# Side-chain replacements in a minibinder against a Shewanella PepSY protein

The target is a PepSY domain-containing protein from Shewanella, and the sequence used may represent one domain of it.

Target sequence: MARWLIGLLLVSGSSFASQGLYSLLSTGNYPMPAEMMQQLEQQHEGVISEFEADIENGELIYEFKMIDPQAKTITEYEYRAIDGSLKEREVSRLKNDDKDELSGVLMLQQNGHSLSEMLTLVNQESSGYIVKAEVDNDLGISYIELEILDIDGKRQLAFDIENKQLLPLLKWD

The binder is a helical miniprotein of 67 residues.

Starting sequence: MRRLTPEERRELLIYYIQIFSDFREEGRSLRELEELYRRLAREADDEELEILDEVYDFFRERFRRRQ

The two are predicted to dock like this:
Amino acid sequence: MARWLIGLLLVSGSSFASQGLYSLLSTGNYPMPAEMMQQLEQQHEGVISEFEADIENGELIYEFKMIDPQAKTITEYEYRAIDGSLKEREVSRLKNDDKDELSGVLMLQQNGHSLSEMLTLVNQESSGYIVKAEVDNDLGISYIELEILDIDGKRQLAFDIENKQLLPLLKWD
Amino acid sequence: MRRLTPEERRELLIYYIQIFSDFREEGRSLRELEELYRRLAREADDEELEILDEVYDFFRERFRRRQ
């Protein structure tokens, strides 16, 4: 009984929030997140490990997370997508719970790659707006977990950083 | 019989991940997951079983937390 209802709930729960975000992304002329990631890495020490596009109070917000492995810090940025202005910046310490994400970040650095480069490769193979990206490491594999949004809704993908190709989805939720 | 290279180990790891990921997407039960594991384990040699166990533990633990 409950297993069948879970499938139905997932279908009904995803459409209206996704449609609002898709409408904004498809009709607006917003800055490219990948270019903003590159700028942040040029201006600051560290590696962008997460990106998310979301609506807050009817406004498109870009969120970036930067890990500086040497300083052992995390910096979180929130930008208003409409004009690229900074809304919020918070610095915190890297914690043990961040070890898997740090492992993925170190793999990117070691191979001379970036999250923005990986997202460009993903878009060559998959259409739609990347609205969430997170660098991670599980089972010894460094990868990027992604959410891609198109007119039909959101879907999740994983992208192997080392082999630069799609990977079966590792995360649950 | 030779041991797997690091590349071969990675390929086998991804192979098992694919099987369990597909199983999760099909909405199967934990009991069915355990049955799948047992079938795969019967055919695995010692080195393959080590990798299979890692992948199975990963998916099983996350499967239980979702419940």

The target site spans strand residues D138, I141, S142 and D160 and loop residues L139, E162, N163, L167, P168, L169, L170 and W172, mixing acidic and hydrophobic side chains. Below, all three-digit positions belong to the target and all others to the binder. Every structure and binding effect here is computed, and only experiments could confirm them.

## L13K

The first candidate, L13K, is predicted to improve binding greatly over the start. In helix 1, leucine rests against target L139 and I141. Lysine keeps those contacts and adds a hydrogen bond to the L139 backbone, so it probably benefits from combining a hydrocarbon stem with a polar tip. K13 is carried forward.

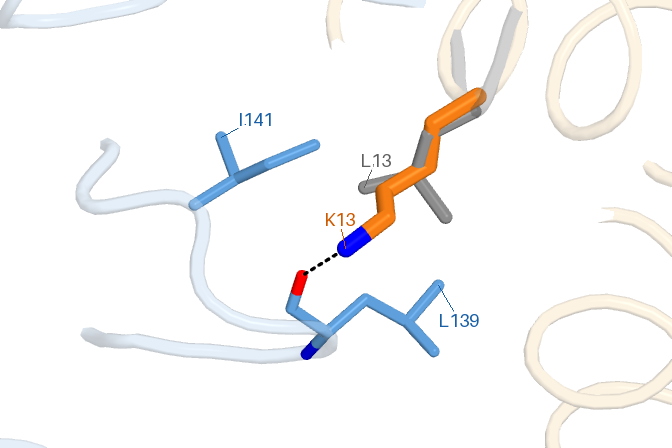
L13K beside target L139 and I141, with the old side chain gray, the new one orange and target residues blue. In every panel, a dashed line is a polar contact in that particular model; some don't hold up in repeat predictions, and the text doesn't count them.

## F23M and R62K

Together, F23M and R62K leave predicted binding essentially unchanged, and neither is kept. Position 23 in helix 1 makes no lasting target contact with either side chain. In helix 3, R62 grazes target D138 and L170, whereas lysine lies against W172. Binder R10 and F59 gain contacts while S21 loses its hydrogen bond to the L169 backbone, changes that may cancel.

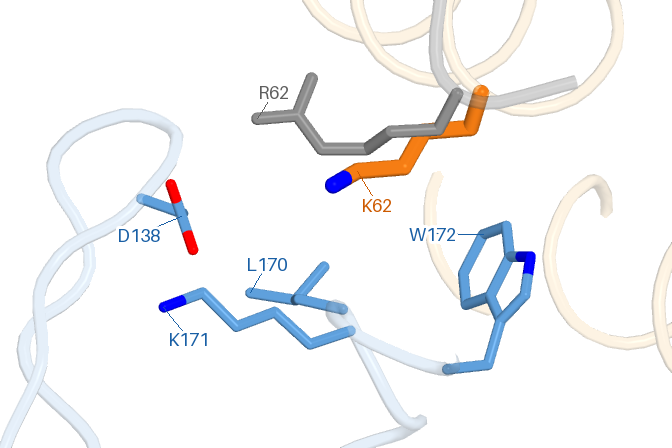
R62K with target D138, L170, K171 and W172.

## F59N

F59N scores below the best design so far. In helix 3, asparagine retains phenylalanine's contact with target W172 and adds a hydrogen bond to it. Binder R24 also takes over from S21 in bonding to the L169 backbone. The new polar contacts apparently do not make up for a broad aromatic surface.

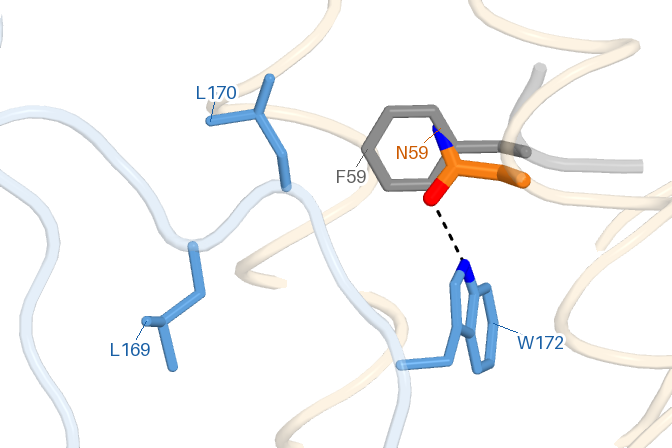
F59N with target L169, L170 and W172.

## L36V and D46E

The predicted effect of L36V with D46E is positive, and both are carried forward. Neither position, in helices 2 and 3 respectively, steadily touches the target before or after. Elsewhere, binder E25 now contacts and hydrogen-bonds to target W172, and F59 reaches L170. This suggests an indirect adjustment that cannot be credited to either replacement alone.

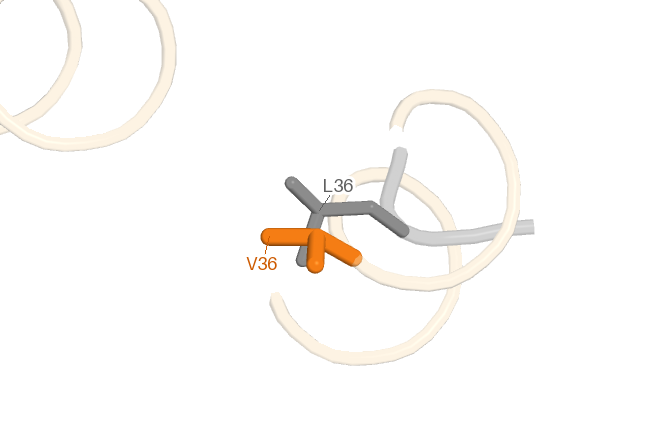
L36V, with no target residue near enough to be drawn.

## D45T and R62K

Combining D45T with R62K is predicted to impair binding. Loop position 45 stays off the interface, while lysine exchanges arginine's glancing contacts for target W172. Binder F63 also meets that tryptophan, but E25 loses its hold on it, which may explain the decline.

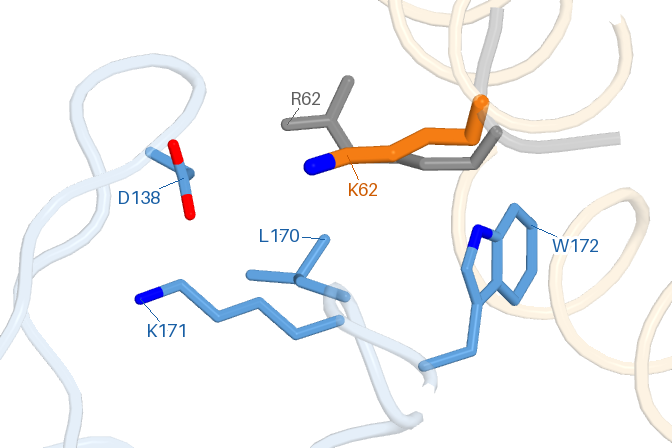
R62K near target D138, L170, K171 and W172.

## R24Y and F58I

The candidate with R24Y and F58I scores far below the best design so far. Beforehand, R24 in helix 1 lies against target W172, and F58 in helix 3 covers D138, L139 and L170. The variant cannot be placed reliably on the target, so its new contacts are unknown.

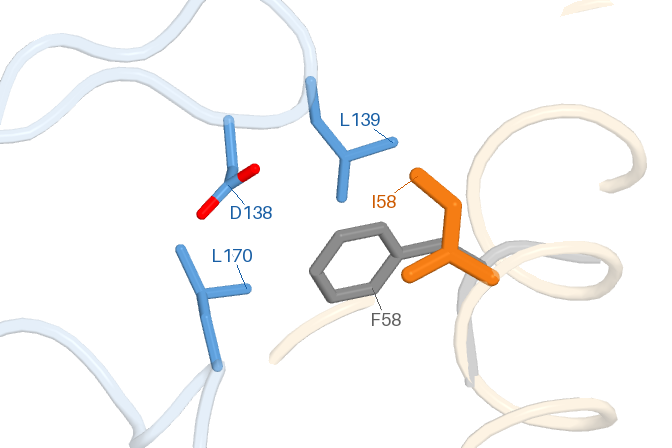
F58I laid onto the earlier design's pose, with target D138, L139 and L170.

## R62K

On its own, R62K has a negative predicted effect. Lysine again meets target W172 in place of arginine's faint contacts with D138, L170 and K171. Nothing else changes, and the contacts do not explain the loss.

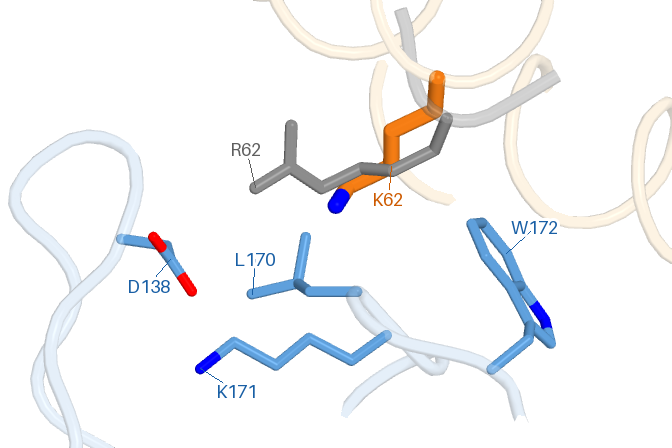
R62K alongside target D138, L170, K171 and W172.

## E25W and E54I

With E25W and E54I, the binder is predicted to bind far more weakly. In helix 1, tryptophan loses glutamate's hydrogen bond to target W172 and only brushes the ring. In helix 3, isoleucine scarcely reaches L139, against which E54 rests. The binder shifts, and R24 and F59 lose contacts too. Greater hydrophobicity does not ensure a closer fit.

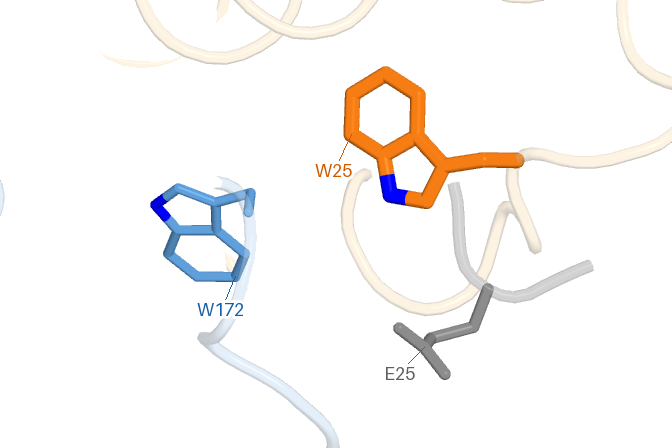
E25W and target W172, with the old binder laid onto the new pose.

## V55A

V55A scores about level with the best design so far and is not kept. Both valine and alanine merely skim target L139 from helix 3, so valine's extra methyl groups seem to contribute little.

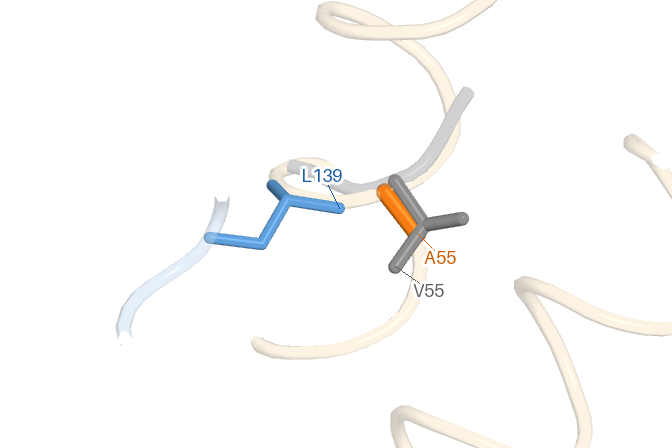
V55A beside target L139.

## Q18L

Q18L is predicted to impair binding severely. Leucine touches target P168 as glutamine does, but its helix 1 neighbours lose contacts: I14 with L167, I17 with P168, and S21 with the L169 backbone. Although R62 and F63 now reach W172, glutamine appears to seat helix 1 better along this loop.

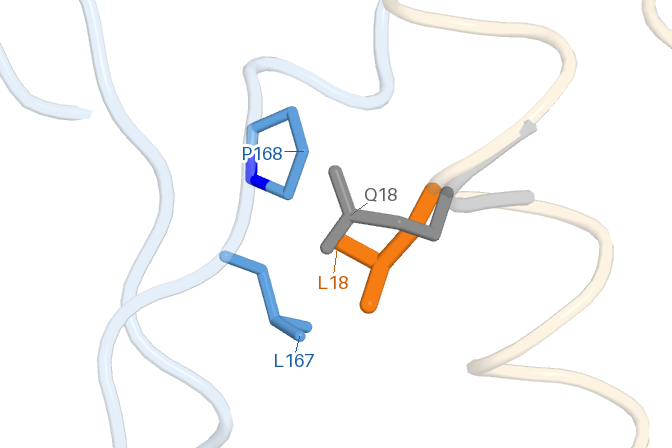
Q18L with target L167 and P168.

## F58L

The predicted effect of F58L is strongly negative. Phenylalanine spans target D138, L139 and L170, while the leucine variant yields no trustworthy placement. Hydrophobicity alone seems insufficient without the ring's size and shape, a reading consistent with the earlier candidate containing F58I.

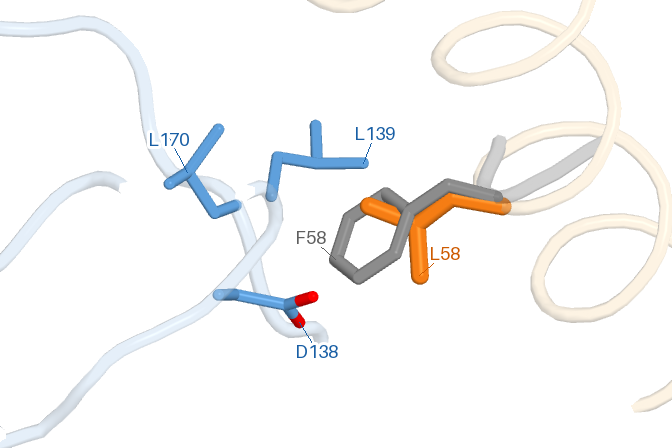
F58L with target D138, L139 and L170.

## I14F and E25I

Paired, I14F and E25I score far below the best design so far. In helix 1, phenylalanine keeps the contact with target L167 and adds I141, while isoleucine at 25 gives up W172. The binder moves, separating S21 from L169 and F59 from L170. Added bulk, the missing glutamate or both may be responsible.

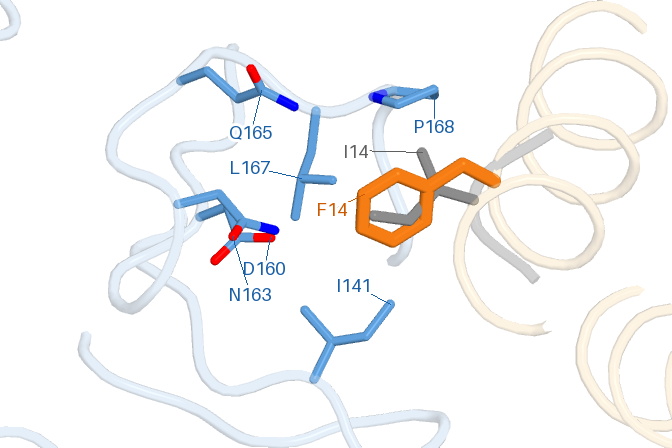
I14F among target residues including I141, L167 and P168.

## F23M and R62K with V36 and E46 present

On this background, F23M with R62K is predicted to improve binding, and both are carried forward. Methionine, like phenylalanine, has no stable target contact, and lysine again swaps glancing contacts for target W172.

Since R62K alone scores below this same parent, F23M appears to make the difference alongside K62, though the contacts do not show how. The pair is neutral without V36 and E46, so a replacement's value can depend on residues outside the interface.

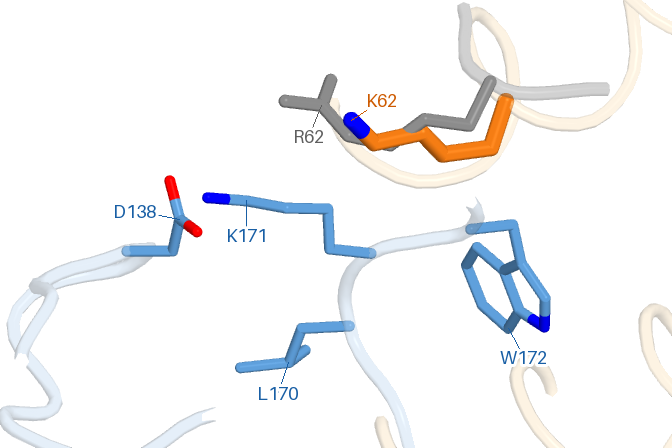
R62K beside target D138, L170, K171 and W172.

## R24D and K62A

The candidate carrying R24D and K62A is predicted to bind more weakly. Aspartate still touches target W172, but alanine does not. Binder F59 also leaves that ring and E25 loses its hydrogen bond to it. Thinner coverage of W172 plausibly outweighs the contacts gained by I14 and V55.

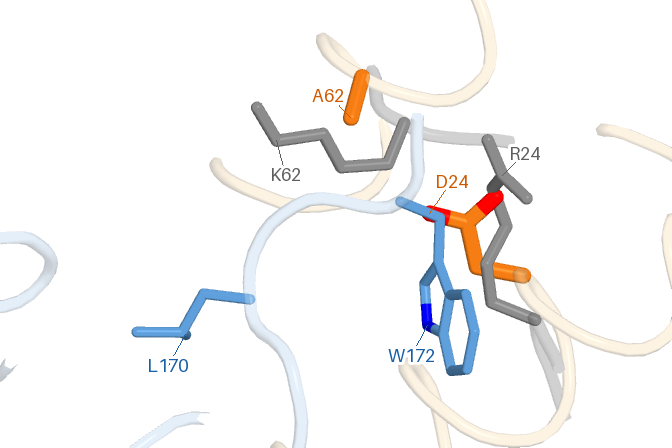
R24D and K62A with target L170 and W172.

## Q18F and F59I

For Q18F with F59I, the predicted effect is large and negative. Position 18 stays against target P168, while isoleucine at 59 keeps W172 but loses L170. As with Q18L, I17 parts from P168 and S21 loses its hydrogen bond, and here E25 loses its bond too. Either replacement could contribute.

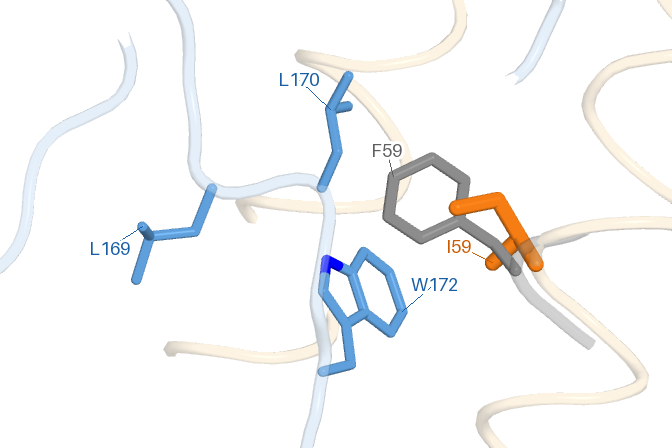
F59I with target L169, L170 and W172.

## I17M

I17M is predicted to impair binding greatly. From the middle of helix 1, isoleucine fits against target L139, P168 and L170. Methionine instead meets D138, L139 and W172, and the binder shifts, losing the S21 and E25 hydrogen bonds despite new contacts with I141 and L139. The compact, branched side chain probably keeps the helix in register.

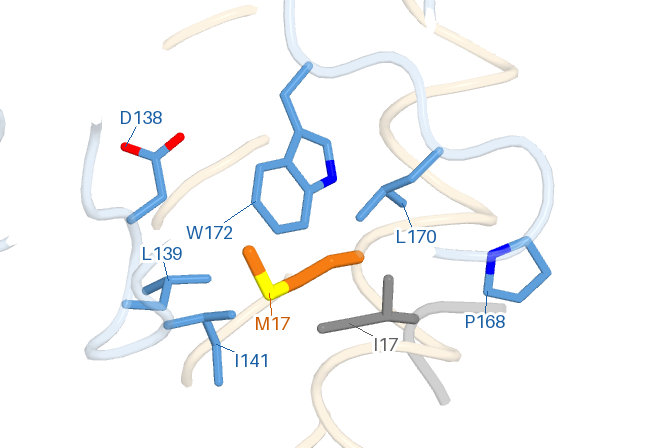
I17M among target residues including L139, P168, L170 and W172.

## E25Y

E25Y scores below the best design so far. Glutamate lies against target W172 and hydrogen-bonds to it, whereas tyrosine finds no lasting partner. A carboxylate may suit the indole NH better, since tryptophan and isoleucine here also lack the bond.

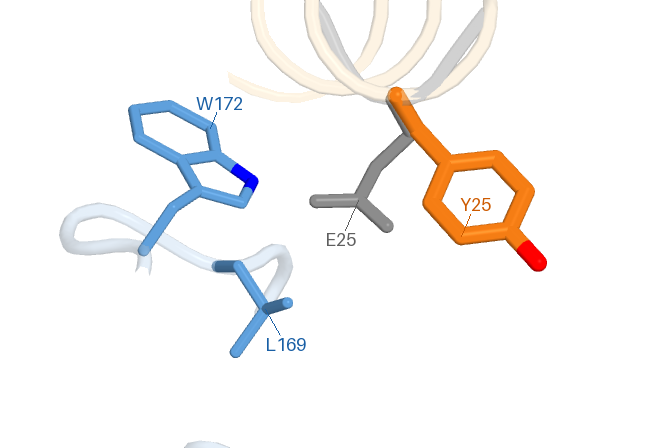
E25Y with target L169 and W172.

## R10Y and R31E

With R10Y and R31E, the design is predicted to bind more weakly. In helix 1, R10 forms salt bridges with target D160 and E162 and a hydrogen bond to N163. Tyrosine hydrogen-bonds to D160 and Q165 but lacks the charge, a likely cost. Binder I14 and E25 also lose contacts. Position 31 in helix 2 stays off the target, though its charge reversal could matter indirectly.

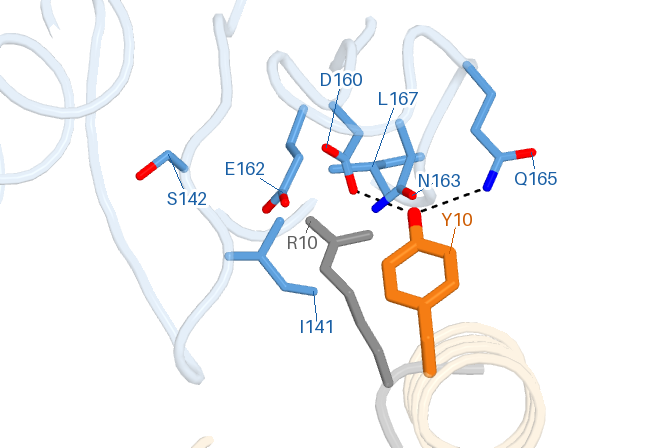
R10Y among target residues including D160, E162, N163 and Q165.

## R10N and S21L

R10N with S21L has a strongly negative predicted effect. Asparagine keeps the hydrogen bond to target N163 but forfeits the salt bridges. Leucine in helix 1 touches P168 but lacks the hydroxyl with which serine can bond to the L169 backbone. Binder I14, Q18 and E25 lose contacts as well, and the effects of the two replacements cannot be separated.

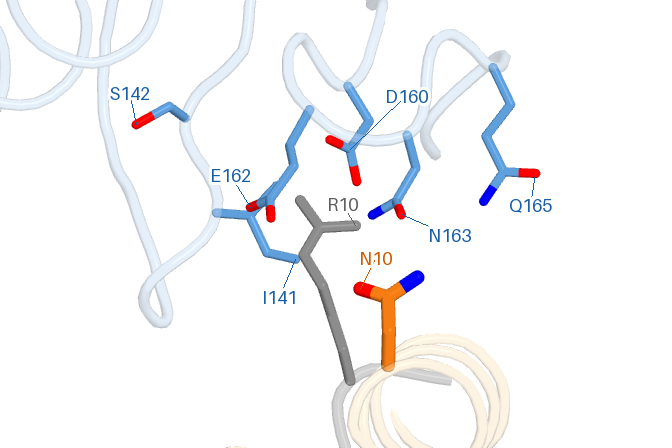
R10N among target residues including D160, E162 and N163.

## The best design overall

The best design carries L13K, F23M, L36V, D46E and R62K. It scores far above the start, and its interface is predicted with confidence.

Final sequence: MRRLTPEERRELKIYYIQIFSDMREEGRSLRELEEVYRRLAREADEEELEILDEVYDFFREKFRRRQ

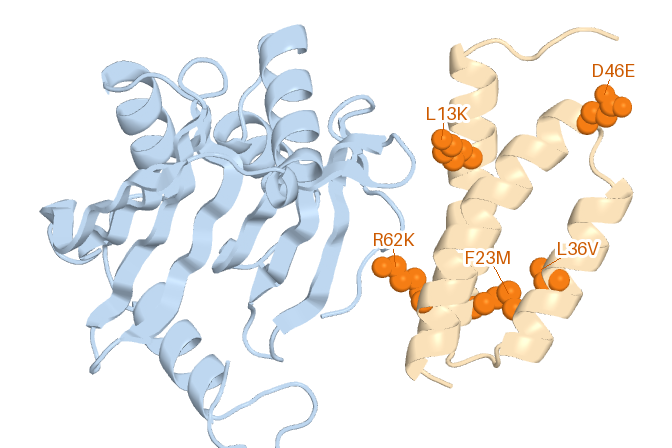
The final complex, with the target pale blue, the binder pale orange and side chains that differ from the start as orange spheres.

## What this target wants from a binder

The predictions favor a closely fitted hydrophobic centre: branched I17 against target L139, P168 and L170, I14 against L167, aromatic F58 across D138, L139 and L170, and aromatic F59 against L170 and W172.

Around it, they favor positively charged R10 facing target D160 and E162, K13 and S21 hydrogen-bonding to the target backbone, and polar Q18 beside P168. Target W172 is best served by a hydrogen bond from E25 and the long side chains of R24 and K62, although lysine is favored only alongside M23, V36 and E46.

The predictions argue against removing the rings at binder positions 58 and 59, placing methionine at 17, or dropping the charge at 10. They also disfavor every candidate with a hydrophobic or aromatic replacement at 18, 21 or 25, even though the nearby target surface is hydrophobic.